The target is an HNH nuclease domain-containing protein from Priestia.

Target sequence: MSKSNEMIRLAIRKGYTISENGEIVNPKGEVVKGTIIKVKNSSYKTFAISDKGMSRPVLVHRFVAYRKFGEVALEAECIKHLNSNSLDNHPNNIELGTYKDIYEIKKDNK

Starting minibinder sequence: MTPLEIFREVFREALSRRPAARAMYEEFLRQGSPVGVYPEILAEEAARAESLEELLETAEELKEQVPLFPEQDRPALKALMEEIIRLLRER

Folding the sequences together gives this model.
């Protein structure tokens, strides 16, 4: 069980939420601009929370999955983006999955 | 071995060779993971990778993006990424 999930739980306890536009909202009600990390075939949004005077990054897609599905999301092998757009973290686009599901999406021409 | 299995071994070895990075990552595990997003991204990309070369390309791209993080996190994150890349090249 990954201990990196503790920052997701902390973000919930601090009052971070998801707007109706799929954006991260801090406890003061402000939209949080995150950081986008780009790799060859994908992109990952992160946002930062403050904890004990330190900035703590949280992956947006994992935060949204946790809010949508609860603790079971932390046991999932991966988080799926239904429209294949990894920057679209709206809850309606997020599902729990396995790495086998990712292979099936890549081979959808069958 | 799959790229994901290789990454897991490489990550464990990299932490053992970089005491400062290991200490920082262990603190992150206890309190959360301020620099833990890179291991999570690498694991997800390794699960999708068709070859070790693709995983290595991802690790290089992440290393180039270390400046996106606060200055206090950069030395440990850079050192960890350098070790991961070196170990991946040895495989």
């Amino acid at each position: 069980m990954s201990k990196s999930n503790e920052m997701i739980r902390l973000a919930i306890r601090k009052g971070y939420t998801i707007s109706e536009n799929g954006e991260i909202v801090n406890p003061k009600g402000e939209v949080v601009k995150g950081t986008i990390i780009k790799v060859k075939n994908s992109s990952y949004k992160t946002f930062a929370i403050s904890d004990k005077g330190m900035s703590r990054p949280v992956l947006v897609h994992r935060f949204v999955a946790y809010r949508k599905f609860g603790e079971v999301a932390l046991e999932a092998e991966c988080i799926k983006h239904l429209n294949s757009n990894s920057l679209d973290n709206h809850p309606n686009n997020i599902e729990l999955g396995t790495y086998k599901d990712i292979y099936e999406i890549k081979k959808d021409n069958k | 071995m799959t790229p994901l299995e290789i990454f897991r071994e490489v990550f464990r070895e990299a932490l053992s060779r970089r005491p400062a990075a290991r200490a920082m990552y262990e603190e992150f595990l206890r309190q959360g993971s301020p620099v833990g997003v890179y291991p999570e991204i690498l694991a997800e990309e390794a699960a999708r990778a068709e070859s070790l070369e693709e995983l290595l390309e991802t690790a290089e791209e992440l290393k180039e993006q270390v400046p996106l993080f606060p200055e206090q996190d950069r030395p440990a994150l850079k050192a960890l990424m350098e070790e991961i890349i070196r170990l991946l090249r040895e495989r």

All structures and effects described here come from computational prediction, not measurement.

What does A47L do, given that Ala47 in binder helix 3 rests against the target's Tyr99? It is predicted to be harmless but no help, so the starting design remains the reference, the best design so far. The binder shifts, yet leucine still meets only Tyr99, suggesting that extra bulk adds little.

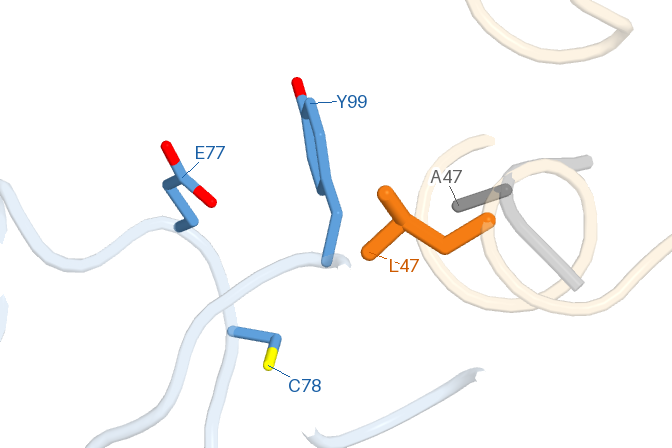
A47L near target Glu77, Cys78 and Tyr99, with the old side chain gray, the new one orange and target residues blue. These views use one predicted model apiece and draw its polar contacts as dashes; some don't hold up in repeat predictions, and the text doesn't count them.

How does L4F/F69I fare, when Leu4 in helix 1 touches target Tyr99 and the loop residue Phe69 covers target Ile37 and Pro57? The pair is computed to be unfavorable. Phe4 keeps the tyrosine contact, but Ile69 finds no lasting partner. Isoleucine may be too short for that nonpolar patch, though either mutation could be responsible.

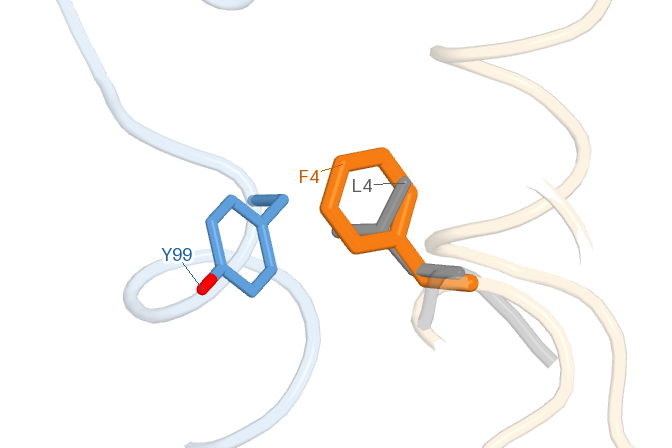
L4F beside target Tyr99, with the old binder overlaid on the new pose.

What about R30Q/E61D? The binder's loop residue Arg30 has no stable contact, while Glu61 in helix 4 lies against target Val39 and Lys40, hydrogen-bonding to the latter's backbone. This variant is predicted to strengthen binding and becomes the reference. Gln30 stays unengaged, the shorter Asp61 keeps Val39 and the hydrogen bond, and binder Arg8 gains a salt bridge to target Glu77. That bridge may contribute, but neither mutation can be credited alone.

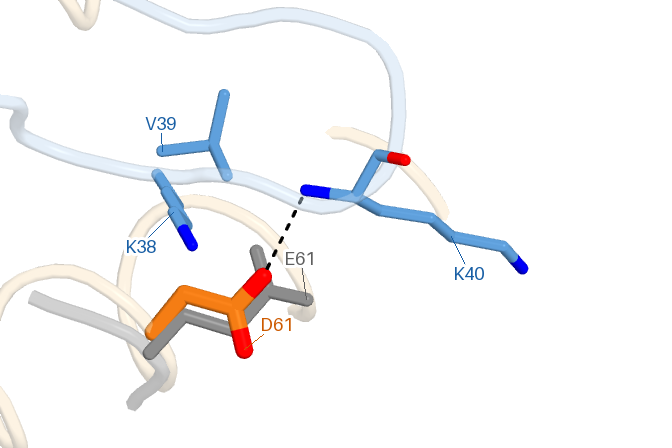
E61D with target Lys38, Val39 and Lys40.

Does E27A matter, if Glu27 in helix 2 only grazes target Arg56? It is predicted to be harmful. Ala27 makes no lasting contact, and binder Phe69 leaves target Pro57. Removing the charge may alter how the binder settles, but the local contacts explain little.

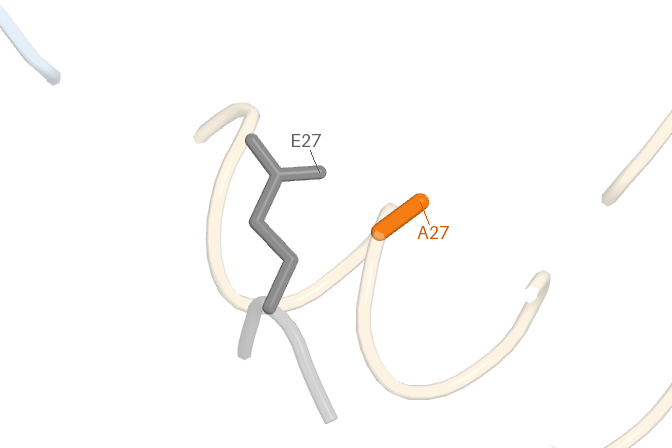
E27A, with the old binder overlaid on the new pose.

What happens with L4Y/E50F, where Leu4 touches target Tyr99 and the loop residue Glu50 forms salt bridges to target Lys106 and Lys110? Binding is predicted to weaken. The new rings still meet Tyr99 and Lys106, respectively, but both bridges vanish, as does the one from binder Arg8. Lost charge pairing or a poorly suited ring at position 4 could be the cause.

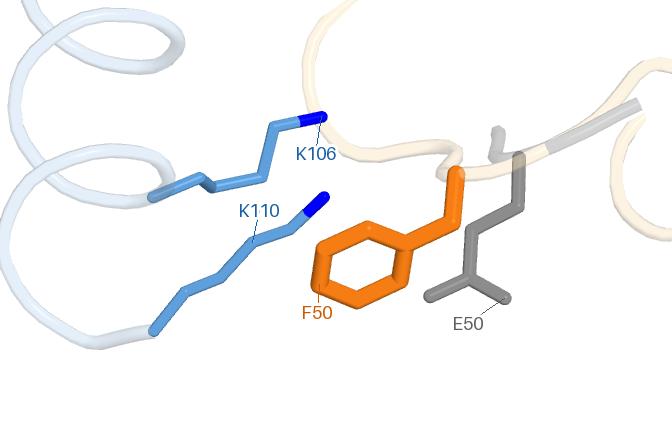
E50F with target Lys106 and Lys110.

How does L62K fare in helix 4, where Leu62 sits against target Val39? The mutation is computed to be strongly unfavorable. No reliable bound arrangement emerges, so new contacts cannot be read. A likely reason is the cost of pressing a charged side chain against a nonpolar one, away from water.

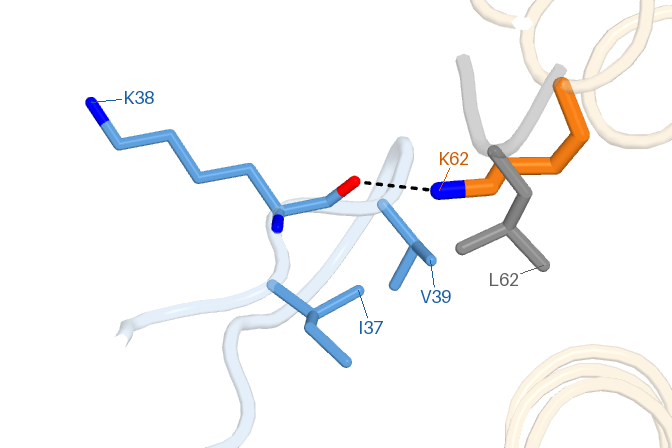
L62K with target Ile37, Lys38 and Val39.

What follows from Q72E in helix 5, where Gln72 leans on target Met54? It is predicted to be helpful and is carried forward. The similarly shaped Glu72 keeps Met54, while binder Val37 meets target Thr46 and binder Glu40 hydrogen-bonds to target His61. The benefit may be indirect, since the new charge forms no salt bridge to the target.

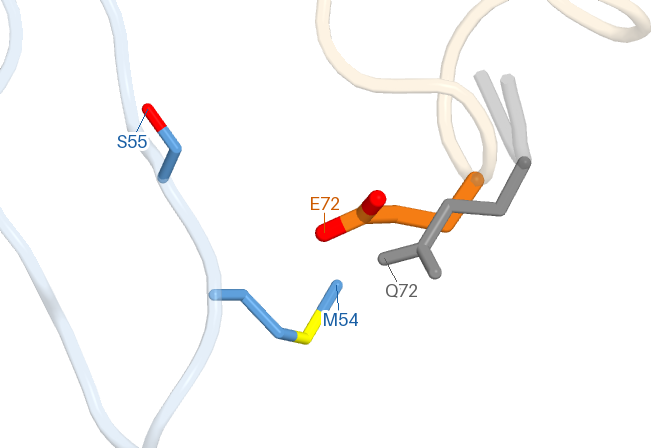
Q72E with target Met54 and Ser55.

What does M24Y/E27N do in helix 2? In the current reference, the backbone of Met24 hydrogen-bonds to target Ser4, and Glu27 hydrogen-bonds with target Ser2, Ser4 and Asn5. The variant is predicted to weaken binding. Neither new residue holds the target, and the binder shifts, plausibly because these polar links near the target's N-terminus are gone.

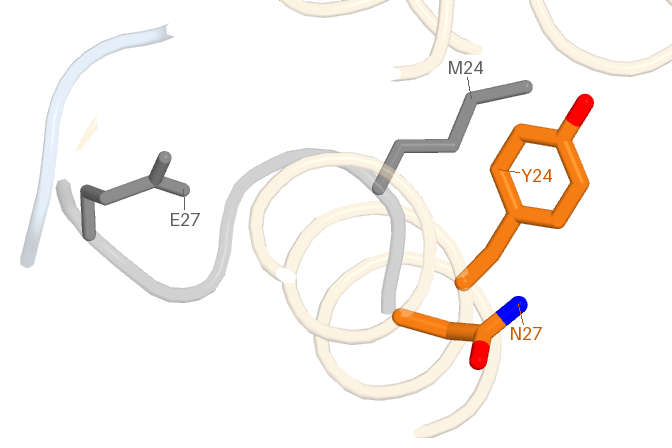
M24Y/E27N, with the old binder overlaid on the new pose.

What if Q30R restores the original arginine in place of Gln30, which has no regular partner? This is predicted to be very harmful. Arg30 only brushes target Glu6, and the binder moves, gaining some contacts but losing ones to target Ser2, Thr46 and His61. The rearrangement may matter more than arginine's own contact.

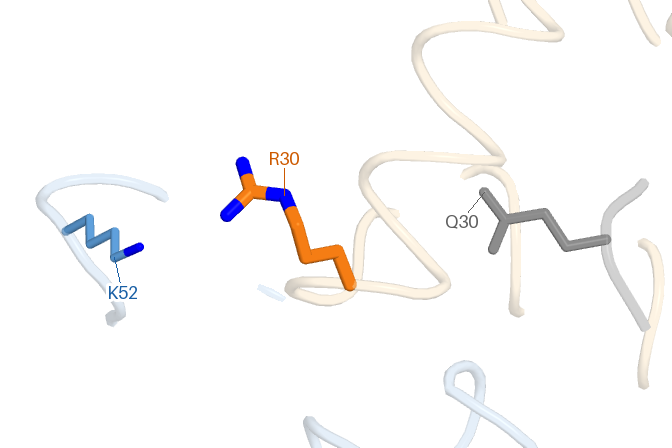
Q30R with target Lys52, the old binder overlaid on the new pose.

How about E40A/E57D? Glu40 in helix 3 touches target Leu59, hydrogen-bonds to His61 and pairs with Arg62, while binder Glu57 in helix 4 pairs with target Lys40. The variant is computed to be unfavorable. Asp57 keeps its salt bridge, but Ala40 merely skims Leu59. Losing the polar contacts of Glu40 seems the likelier cause, though the mutations are not tested separately.

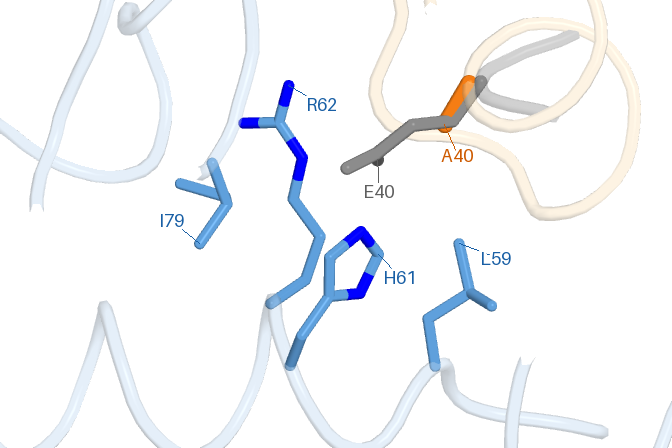
E40A with target Leu59, His61, Arg62 and Ile79.

What comes of Q30R/P39R, which replaces both Gln30 and the equally unengaged Pro39 in helix 3? The combination is computed to be favorable and becomes the reference. Arg30 now hydrogen-bonds to the backbone of target Leu74, despite the positive charge of target Arg62 nearby, and Arg39 lightly touches target Tyr99. Since Q30R alone fares poorly against the same reference, P39R makes the difference, perhaps by letting the helix and neighboring loop settle differently.

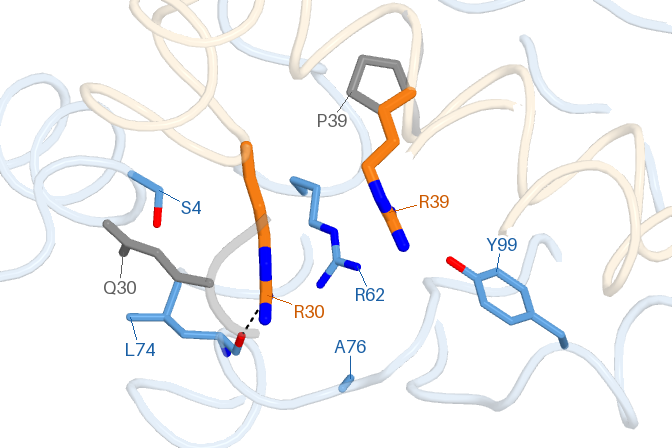
Q30R/P39R with target Ser4, Arg62, Leu74, Ala76 and Tyr99, the old binder overlaid on the new pose.

What does Q31S do, when the loop residue Gln31 reaches target Ile8, Leu59 and Arg62 and hydrogen-bonds to the Leu59 backbone? It is predicted to be harmless, and the reference stands. Ser31 retains only Ile8, so the longer reach of glutamine appears dispensable here.

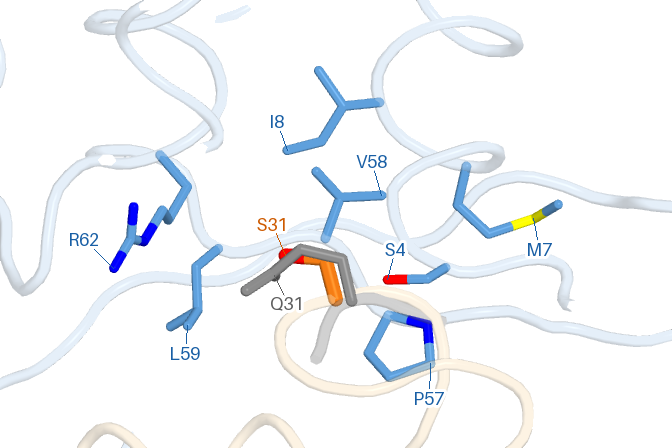
Q31S with target Ser4, Met7, Ile8, Pro57, Val58, Leu59 and Arg62.

How does L29P fare in the same loop, where Leu29 rests on target Ser4? It is predicted to strengthen binding and is kept. Pro29 meets target Met1, binder Glu27 and Phe28 settle against target Lys3, and the backbone of binder Arg30 hydrogen-bonds to Ser4. Proline restricts the backbone and may hold the loop in a shape suited to the target's N-terminus.

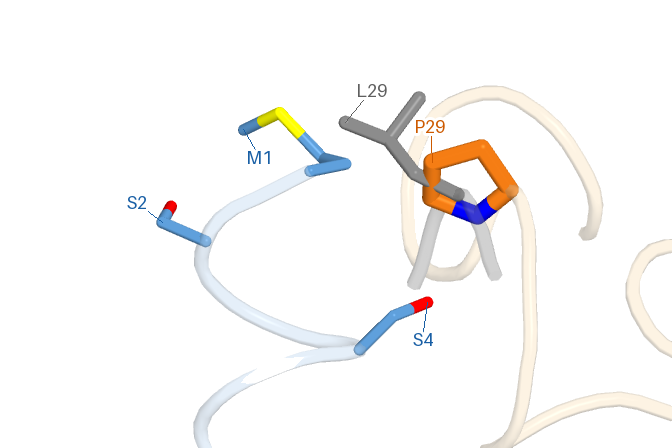
L29P with target Met1, Ser2 and Ser4.

What about E50G, now that Glu50 lies against target Lys106 without a salt bridge? The effect is computed to be neutral, and the mutation is not kept. Gly50 only grazes Lys106, and binder Arg48 loses a hydrogen bond to target Tyr44. Neither contact seems essential in this reference.

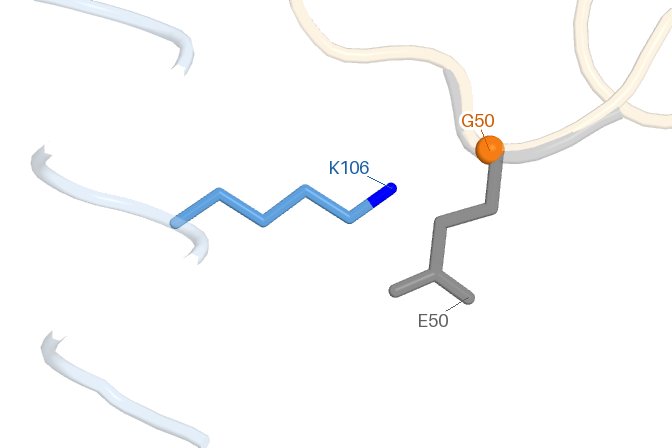
E50G with target Lys106.

What happens with E44G/E45S in helix 3? Binder Glu44 touches target Tyr44 and Ile102, while binder Glu45 touches target Val39 and hydrogen-bonds to Tyr44. The pair is predicted to be harmless, leaving the reference unchanged. Gly44 just brushes target Tyr99, and Ser45 has no lasting partner. A hydrogen bond from binder Glu40 to target His61 and a salt bridge from binder Glu50 to target Lys110 appear and may compensate.

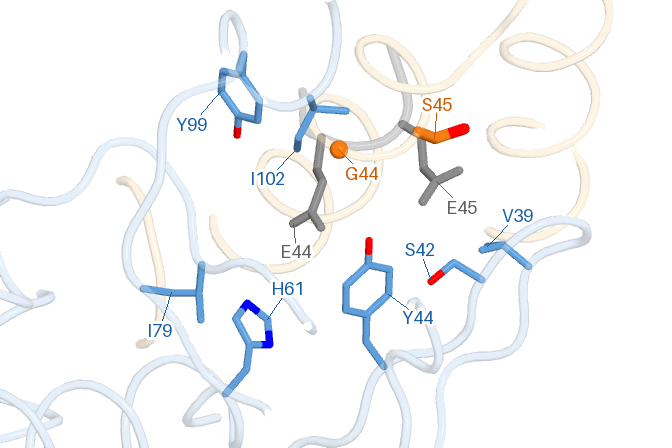
E44G/E45S with target Val39, Ser42, Tyr44, His61, Ile79, Tyr99 and Ile102.

What does R8E/A47V bring, when Arg8 in helix 1 now only skims target Glu77 and Tyr99, and Ala47 rests on that tyrosine? Predicted binding is about the same, so the reference stays. Glu8 is unengaged, while Val47 reaches target Tyr99, Ile102 and Tyr103. Binder Ala43 loses Tyr99, so gains and losses may cancel.

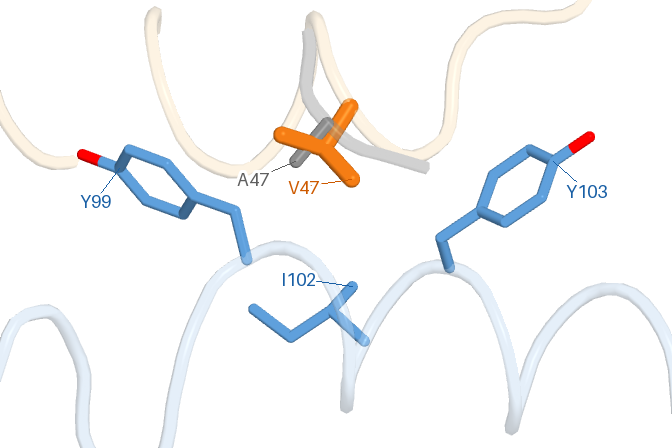
A47V with target Tyr99, Ile102 and Tyr103.

The best design overall carries L29P/P39R/E61D/Q72E, with position 30 back to its original arginine. It is predicted to bind far more strongly than the starting design, with a confidently modelled interface.

Final sequence: MTPLEIFREVFREALSRRPAARAMYEEFPRQGSPVGVYREILAEEAARAESLEELLETAEDLKEQVPLFPEEDRPALKALMEEIIRLLRER

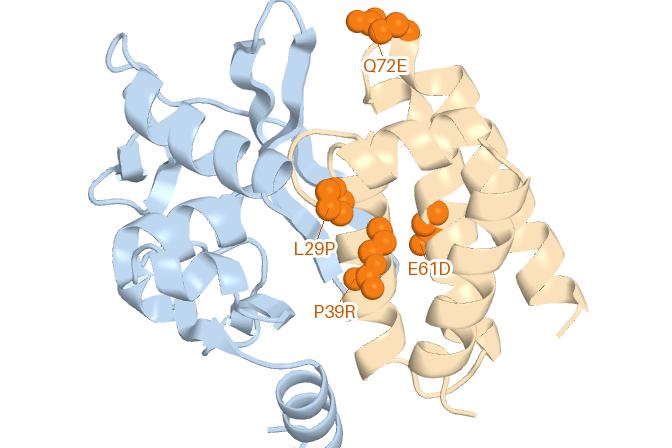
The final complex, with the target pale blue, the binder pale orange and side chains that differ from the start as orange spheres.

The predictions favor a binder that covers the target's strands with nonpolar side chains. Binder Val37, Ile41 and Phe69 share the surface formed by target Ile37, Tyr44, Pro57 and Leu59, and binder Leu62 sits on target Val39. Acidic residues suit the edges, with binder Glu40 facing target Arg62, and binder Glu57 and Asp61 beside target Lys40. Glutamate is also preferred at binder position 27, near the target's N-terminus, and over glutamine at 72. The binder loop favors proline at 29, and Arg30 does well alongside Arg39, which joins binder Leu4 and Ala47 around target Tyr99.

Binder positions 31, 44, 45 and 47 tolerate the substitutions tried, and 50 accepts glycine. The predictions argue most strongly against lysine at 62 and against restoring Arg30 while Pro39 remains. They also disfavor removing Glu27 and, less certainly because the mutations come in pairs, trimming Glu40 or Phe69 or placing aromatic rings at 4, 24 or 50.